# Designing a nanobody against a RelE/ParE family toxin

The target is a bacterial type II toxin-antitoxin system RelE/ParE family toxin: MLSETFEVQFTDEAIANYDRLDADMKRRVNTALNTLVNNPLFGPNITKLHGRYAGLYRYRVGRYRIIYRIDKQHRKCIIRGIRTRGKAYAP

The starting nanobody, numbered sequentially along its chain: QVQLQESGGGLVQAGGSLRLSCTASGRISNIFGVGWFRQAPGKDREFVAAIIWSHSRTDNAGSVKGRFTISRDNAKNTVYLQMNSLKPEDTAVYYCAATGILGAKSEEEYVYWGQGTQVTVSS

The two are predicted to dock like this:
Amino acid sequence: MLSETFEVQFTDEAIANYDRLDADMKRRVNTALNTLVNNPLFGPNITKLHGRYAGLYRYRVGRYRIIYRIDKQHRKCIIRGIRTRGKAYAP
Amino acid sequence: QVQLQESGGGLVQAGGSLRLSCTASGRISNIFGVGWFRQAPGKDREFVAAIIWSHSRTDNAGSVKGRFTISRDNAKNTVYLQMNSLKPEDTAVYYCAATGILGAKSEEEYVYWGQGTQVTVSS
């Protein structure tokens, strides 16, 4: 009956990133955020990051990545940013 | 599975202030925003203000900007609407509502609703 869910939280940067998305991408990101409420640890679009980003995860939404960390003790999923892969690596 | 309870409505003179409260209970992890809507007699329900549940970003309707402030007390799962410089045209039933959509301002985006609290501003 009770499924364990996570409270999704946002940094200022993540909110600013979200506000700049067009309507279609906002809809898709909201779907992804609701998926993270139920399981931010595992899924086909979830990748655990390494190196300088160790401790972070990313969730792929088309050209965008939702970057987040998990506080398992308090059951929180903290969204750090919502950014395109291309913009992150553009010359 | 989310319950919302409003309180704080009443009768006040024009120029006065009121603070509305909305306490959320139940399965609140699915809530990304809480907002206030109002409905005057014979009019459609309209957006007043909203706050992102787990963040401090707020949005206000133009008609109440500068007069109404929405805030949240995380420890009490309660959202407040501080209403200052009240005008007779603010008279309405005020509803608290909750949404699973970040940044929602339209009525149809809100899924859970309180029962409403009457605010009457006399001249």
């Amino acid at each position: 009956m009770l499924s364990e869910t996570f409270e999704v939280q946002f940094t200022d940067e993540a909110i600013a990133n979200y506000d700049r998305l067009d309507a279609d991408m906002k809809r898709r990101v909201n779907t992804a955020l609701n998926t993270l409420v139920n399981n931010p640890l595992f899924g086909p679009n979830i990748t655990k990051l390494h190196g300088r980003y160790a401790g972070l995860y990313r969730y792929r939404v088309g050209r965008y990545r939702i970057i987040y960390r998990i506080d398992k003790q308090h059951r929180k999923c903290i969204i750090r940013g919502i950014r395109t892969r291309g913009k992150a690596y553009a010359p | 599975q989310v319950q919302l309870q409003e309180s704080g409505g009443g009768l006040v003179q024009a120029g006065g202030s009121l603070r509305l409260s909305c306490t959320a209970s139940g399965r609140i992890s699915n809530i990304f925003g809480v907002g206030w809507f109002r409905q005057a007699p014979g009019k459609d329900r309209e957006f007043v203000a909203a706050i992102i549940w787990s963040h401090s970003r707020t949005d206000n309707a133009g008609s109440v900007k500068g007069r109404f402030t929405i805030s949240r007390d995380n420890a009490k799962n309660t959202v407040y609407l501080q209403m200052n410089s009240l005008k007779p045209e603010d008279t309405a039933v005020y509803y608290c509502a909750a949404t699973g959509i970040l940044g929602a301002k339209s009525e149809e985006e809100y899924v859970y609703w309180g029962q409403g609290t009457q605010v009457t501003v006399s001249s």

All structures and binding effects here are computed, and none has been tested by experiment.

## Step 1: Ser29 to Phe, Asn30 to Leu

In the binder's CDR1, Ser29 hydrogen-bonds to target Thr5, and Asn30 grazes target Val37. What happens when both turn hydrophobic?

Prediction: The variant comes out far behind, with no reliable pose, so the starting design remains the current lead. Phenylalanine may be too bulky beside Thr5, though neither mutation is tested alone.

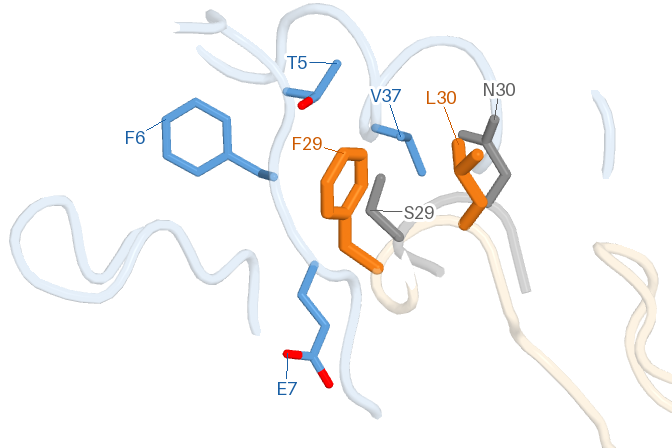
Ser29 to Phe and Asn30 to Leu near target Thr5 and Val37, with old side chains gray, new ones orange and target residues blue. Each close-up shows one of several predicted models, with close polar atoms joined by dashes; a bond that most other predictions lack is treated as absent in the text.

## Step 2: Ser54 to Gln, Leu102 to Ile

Binder Ser54 in CDR2 hydrogen-bonds to target Val8's backbone and contacts Gln9. Binder Leu102 in CDR3 rests on target Phe10 and Tyr18, its backbone bonding to Tyr18 and Asn30. How do a longer side chain and an isomer fare?

Prediction: This is a large predicted loss. Gln54 lies along target residues 7 to 9 and Ile102 still touches both rings, but both positions lose their hydrogen bonds, a likely cause.

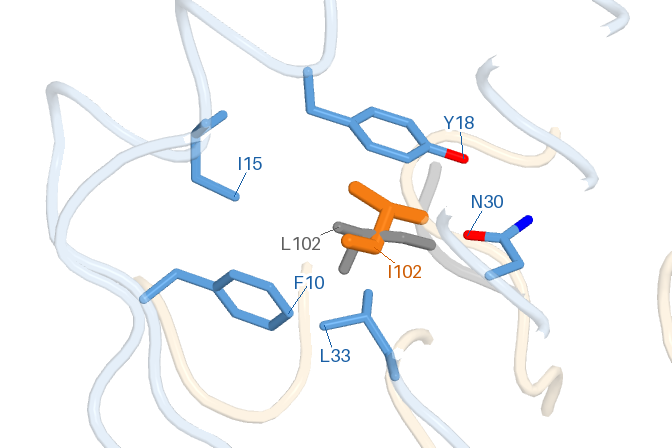
Leu102 to Ile beside target Phe10, Tyr18 and Asn30.

## Step 3: Asn30 to Leu, Ser54 to Gly

Binder Asn30 only brushes target Val37, while Ser54 bonds to the target strand at Val8. What follows from enlarging one and trimming the other?

Prediction: The pair comes out ahead and becomes the current lead. Leu30 makes no lasting contact, but Gly54 bonds backbone to backbone with target Phe10. Binder His55 gains packing on target Asp12, and framework Arg72 forms a salt bridge with target Glu7. Glycine plausibly lets CDR2 approach the strand more closely.

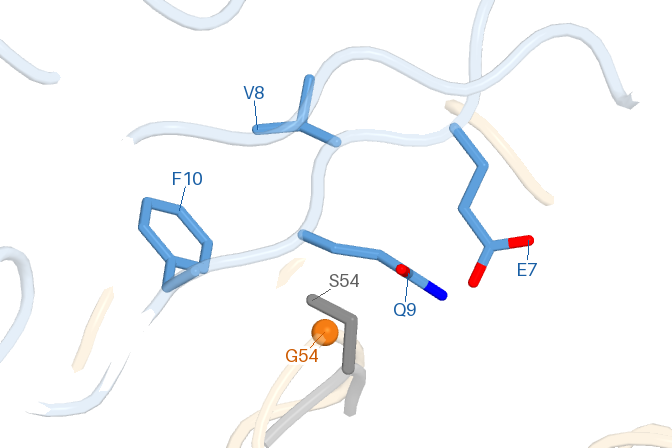
Ser54 to Gly along target Glu7, Val8, Gln9 and Phe10.

## Step 4: Gly33 to Leu, Ile101 to Gln

Binder Gly33 has no steady partner, and Ile101 skims target Asn30. Do such marginal positions matter?

Prediction: The variant underperforms in silico and is dropped. Neither new residue adds a contact, but among several shifts the Arg72 salt bridge to target Glu7 disappears, suggesting an indirect effect on how the binder sits.

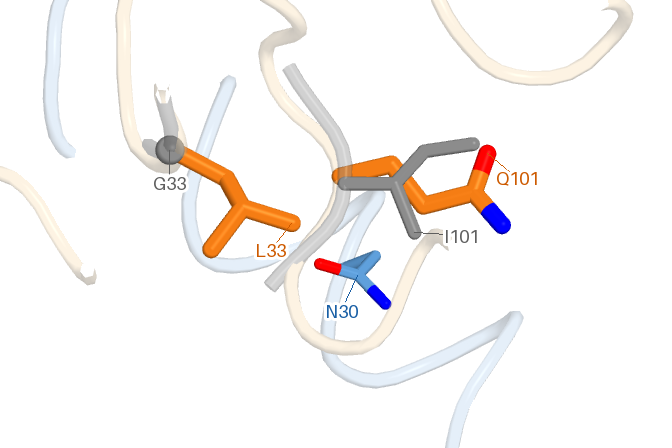
Ile101 to Gln and Gly33 to Leu, with target Asn30.

## Step 5: Phe32 to Leu, Gly33 to Leu, Glu107 to Pro

Binder Phe32 covers a hydrophobic patch of target Val8, Phe10, Leu33 and Val37. Binder Gly33 and Glu107 make no steady contact. What do the three mutations do together?

Prediction: The variant is predicted to bind more tightly, and all three carry forward. Leu32 touches only Val8, while binder Ile52 gains target Phe10 and the Gly100 backbone bonds to target Asn30. A smaller residue 32 may let neighboring loops settle, but the credit cannot be divided.

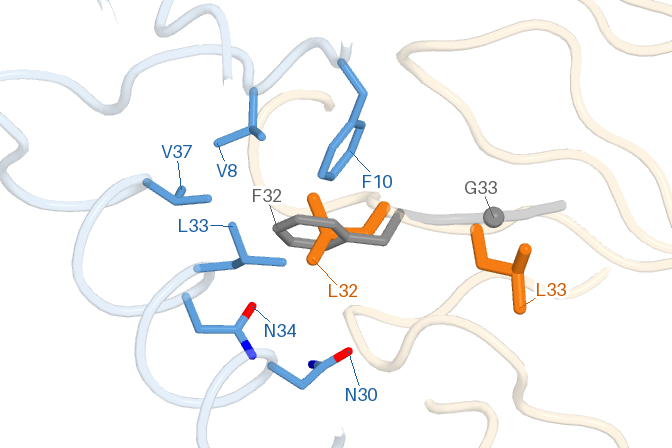
Phe32 to Leu and Gly33 to Leu near target Val8, Phe10, Leu33 and Val37.

## Step 6: Leu30 to Arg, Thr99 to Ser

Binder Leu30 sits at the fringe of target Val37, and Thr99 has no stable contact. What does a more polar pair bring?

Prediction: It falls behind the current lead. Arg30 hydrogen-bonds to target Asn38, but binder Gly100 loses its bond to target Asn30. An exposed bond at the rim may be poor compensation.

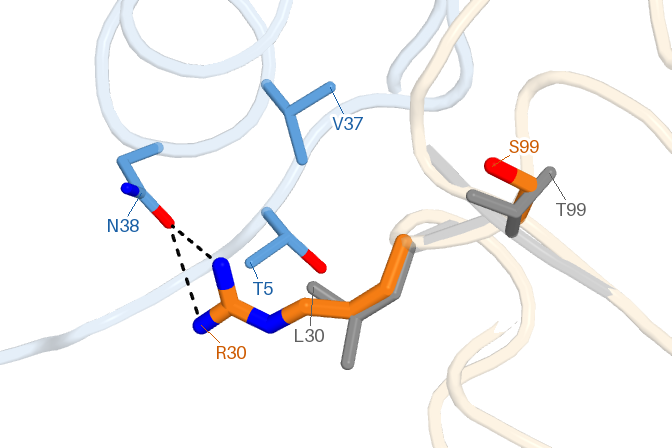
Leu30 to Arg and Thr99 to Ser, with target Val37 and Asn38.

## Step 7: Ile28 to Thr, Gly100 to His

Binder Ile28 has no steady partner, and Gly100 bonds through its backbone to target Asn30 and Asn34. How does a ring fare there?

Prediction: A predicted gain makes this the current lead. His100 keeps both bonds and packs against Asn34, although binder Leu102 leaves target Phe10. Thr28 makes no contact, so the polar ring against the target helix is the likelier contributor.

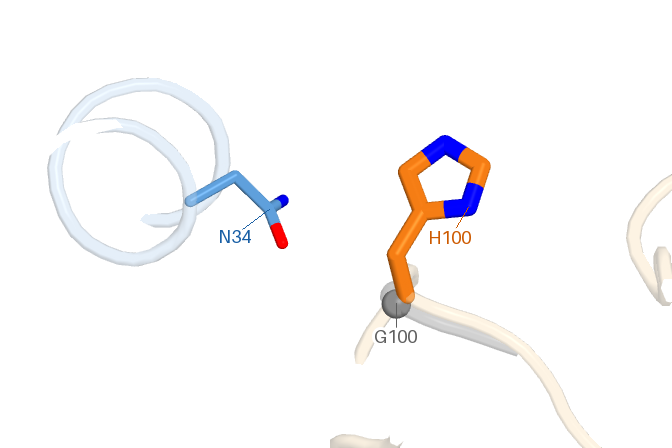
Gly100 to His beside target Asn34.

## Step 8: Gly54 to Ser, Leu102 to Arg

Binder Gly54 pairs with target Phe10's backbone, while Leu102 packs on target Tyr18 and bonds to Asn30. What if serine returns alongside a positive charge?

Prediction: The variant underperforms badly in silico, with no dependable pose. The starting design accommodated serine, so suspicion falls more on arginine in a hydrophobic site.

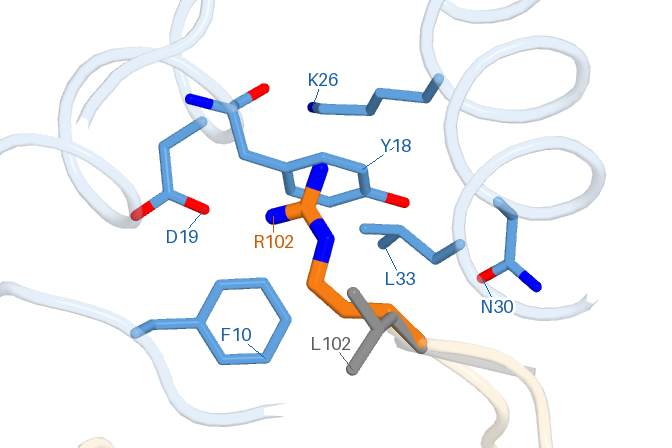
Leu102 to Arg, laid onto the earlier design's pose, near target Phe10, Tyr18 and Asn30.

## Step 9: His100 to Gly, Ile101 to Gln

Binder His100 engages target Asn30 and Asn34, and Ile101 grazes that Asn30. Can a neighboring amide stand in for the ring?

Prediction: Weaker binding is predicted, and the current lead stays. Gly100 retains only the Asn34 bond, and Gln101 adds nothing. Binder Leu102 regains contacts with target Phe10 and Tyr18, apparently too little to compensate.

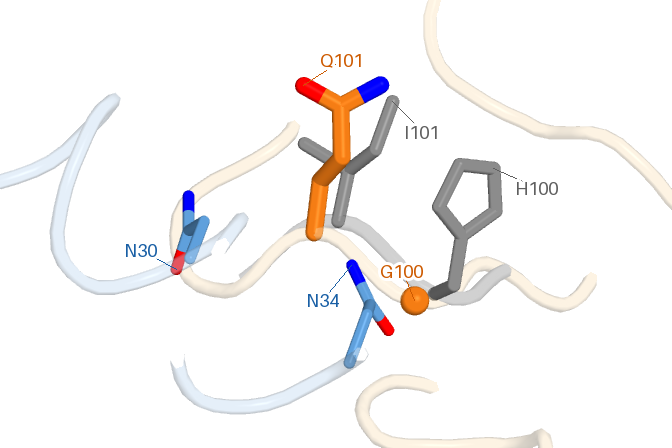
His100 to Gly and Ile101 to Gln beside target Asn30 and Asn34.

## Step 10: Ser29 to His, Leu32 to Phe

Binder Ser29 rests against target Thr5 and Glu7, and Leu32 against Val8. How do two rings in CDR1 compare?

Prediction: They come out behind, despite touching more. His29 hydrogen-bonds to Thr5 and Phe32 spreads over the hydrophobic patch, but binder Trp53 loses target Glu7. Bulk in CDR1 may displace CDR2.

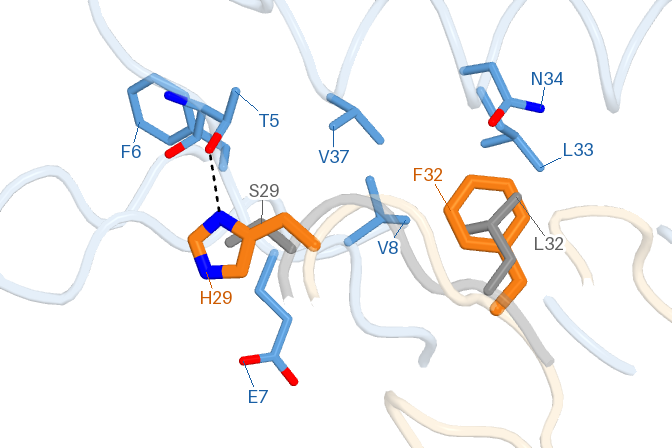
Ser29 to His and Leu32 to Phe near target Thr5, Glu7, Val8 and Val37.

## Step 11: Gly54 to Ser, Arg57 to Asn

Binder Gly54 bonds to target Phe10, while Arg57 lies on target Ile15 and forms a salt bridge with Asp19. Will two small polar residues serve?

Prediction: The predicted loss is large, and no convincing pose emerges. Asparagine is neutral and short, so it cannot make the salt bridge, and serine may also disturb the backbone pairing.

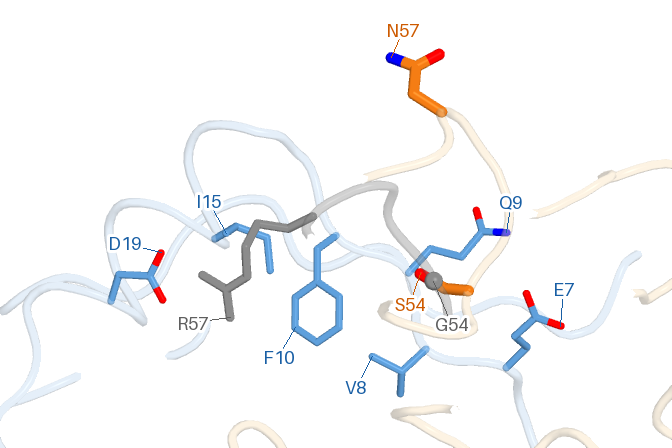
Gly54 to Ser and Arg57 to Asn, laid onto the earlier design's pose, near target Phe10, Ile15 and Asp19.

## Step 12: Trp53 to Arg, Arg57 to Tyr

Binder Trp53 packs against target Glu7, and Arg57 engages target Ile15 and Asp19. What if ring and charge trade places?

Prediction: The variant lands far behind, without a trustworthy pose. Arginine near Glu7 looks complementary, but it probably cannot offset losing both the tryptophan surface and the charge facing Asp19.

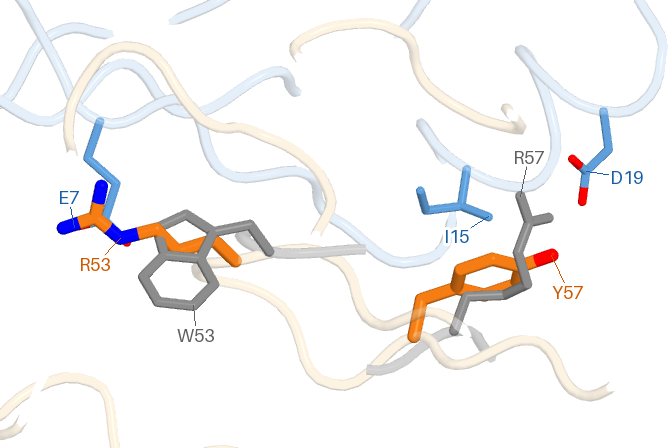
Arg57 to Tyr and Trp53 to Arg, with target Glu7, Ile15 and Asp19.

## Step 13: Leu30 to Arg, His100 to Gly, Val111 to Asp

Binder Leu30 brushes target Thr5 and Val37, His100 holds target Asn30 and Asn34, and Val111 has no steady contact. Where does this combination land?

Prediction: It is predicted to bind more weakly and is set aside. Arg30 again reaches target Asn38, but Gly100 keeps only its Asn34 bond, and packing on target Thr5 and Glu7 is reduced. These losses seem to outweigh the new bond.

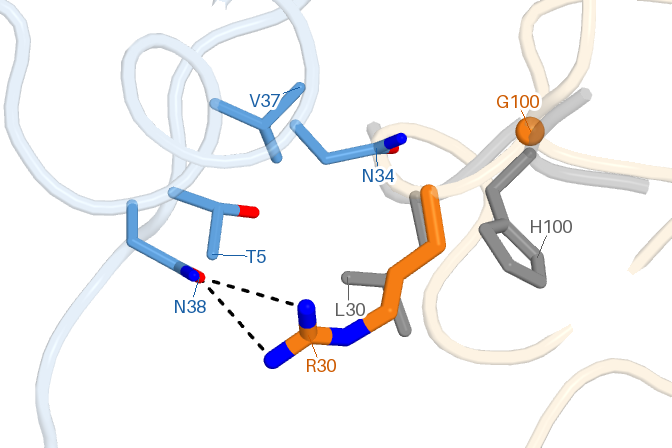
His100 to Gly and Leu30 to Arg, with target Asn34 and Asn38.

## Step 14: His100 to Gly, Lys105 to Leu

Binder His100 bonds to target Asn30 and Asn34 and packs on the latter, while Lys105 has no regular partner. What does this pairing change?

Prediction: It underperforms in silico. Leu105 finds no contact, and Gly100 gives up the packing and the Asn30 bond. Removing histidine has accompanied a predicted loss with three different sets of mutations, which points to its value.

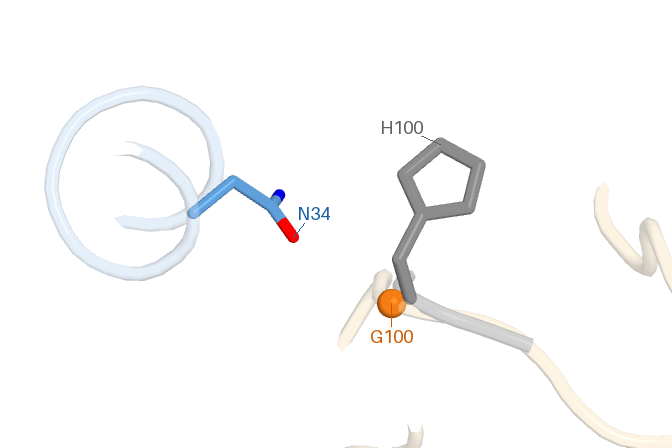
His100 to Gly beside target Asn34.

## Step 15: Ser29 to Ala, Arg57 to Lys

Binder Ser29 touches target Thr5 and Glu7, and Arg57 meets target Ile15 and Asp19. Does the target distinguish close relatives?

Prediction: The result is about level, so the current lead stands. Ala29 and Lys57 reproduce the contacts, suggesting that small size suffices at 29 and a long, positive side chain at 57.

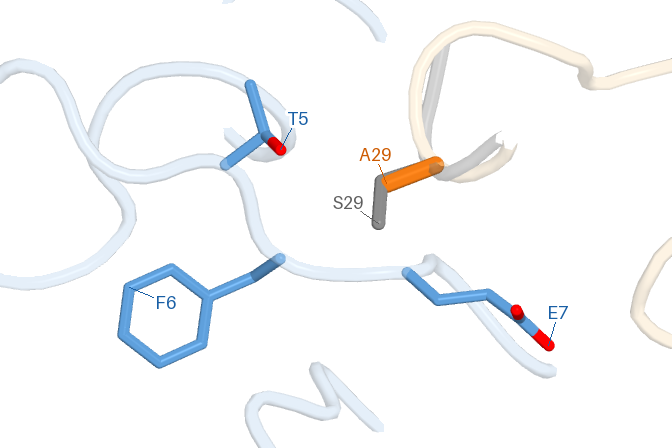
Ser29 to Ala beside target Thr5, Phe6 and Glu7.

## Step 16: Ser29 to His, Trp53 to His, Leu102 to Asn

Binder Ser29 contacts target Thr5 and Glu7, Trp53 shares Glu7, and Leu102 engages target Tyr18 and Asn30. How does one mutation in each CDR fare?

Prediction: Far weaker binding is predicted, with no reliable pose. His29 still allowed a pose in step 10, so lost hydrophobic surface at 53 or 102 is the likelier cause.

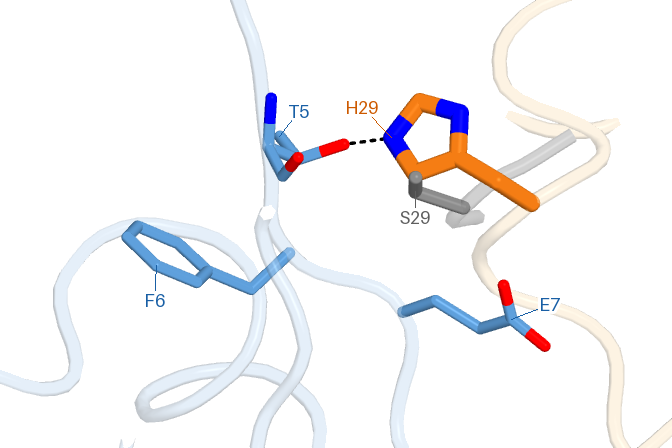
Ser29 to His beside target Thr5, Phe6 and Glu7.

## What this target wants

The best design comes from step 7 and finishes far ahead of the start in the prediction, with a confidently modeled interface. It carries Thr28, Leu30, Leu32, Leu33, Gly54, His100 and Pro107.

Its sequence: QVQLQESGGGLVQAGGSLRLSCTASGRTSLILLVGWFRQAPGKDREFVAAIIWGHSRTDNAGSVKGRFTISRDNAKNTVYLQMNSLKPEDTAVYYCAATHILGAKSPEEYVYWGQGTQVTVSS

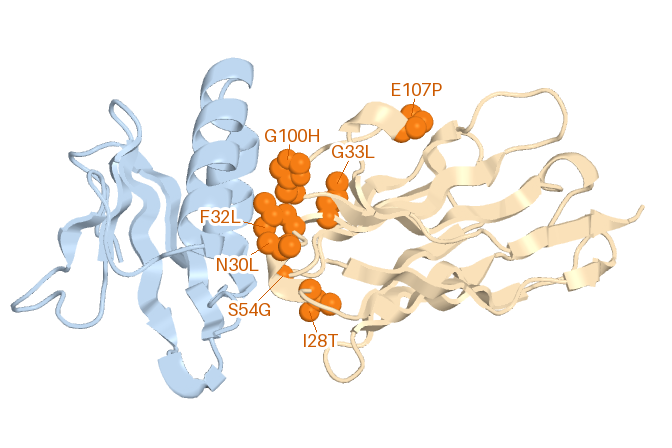
The final complex, with the target pale blue, the binder pale orange and side chains that differ from the start as orange spheres.

Along the target strand, the predictions favor binder Gly54 for backbone pairing with Phe10, a small residue at 29 beside Thr5, and Leu32 on Val8. Binder Ile52 covers Phe10, while Trp53 and Arg72 flank Glu7.

On the target helices, they favor arginine or lysine at binder position 57 for Ile15 and Asp19, His100 against Asn34, and Leu102 on Tyr18, with the latter two bonding to Asn30 through their backbones. Binder His55 spans target Phe10, Asp12 and Ile15, though neither it, Ile52 nor Arg72 is ever varied.

The predictions disfavor rings at binder position 29, side chains at 54, a neutral residue at 57, and replacing Trp53, His100 or Leu102. Because mutations always come in groups, each preference is an inference. Extra contacts at the rim also bring no predicted gain here when contacts elsewhere give way.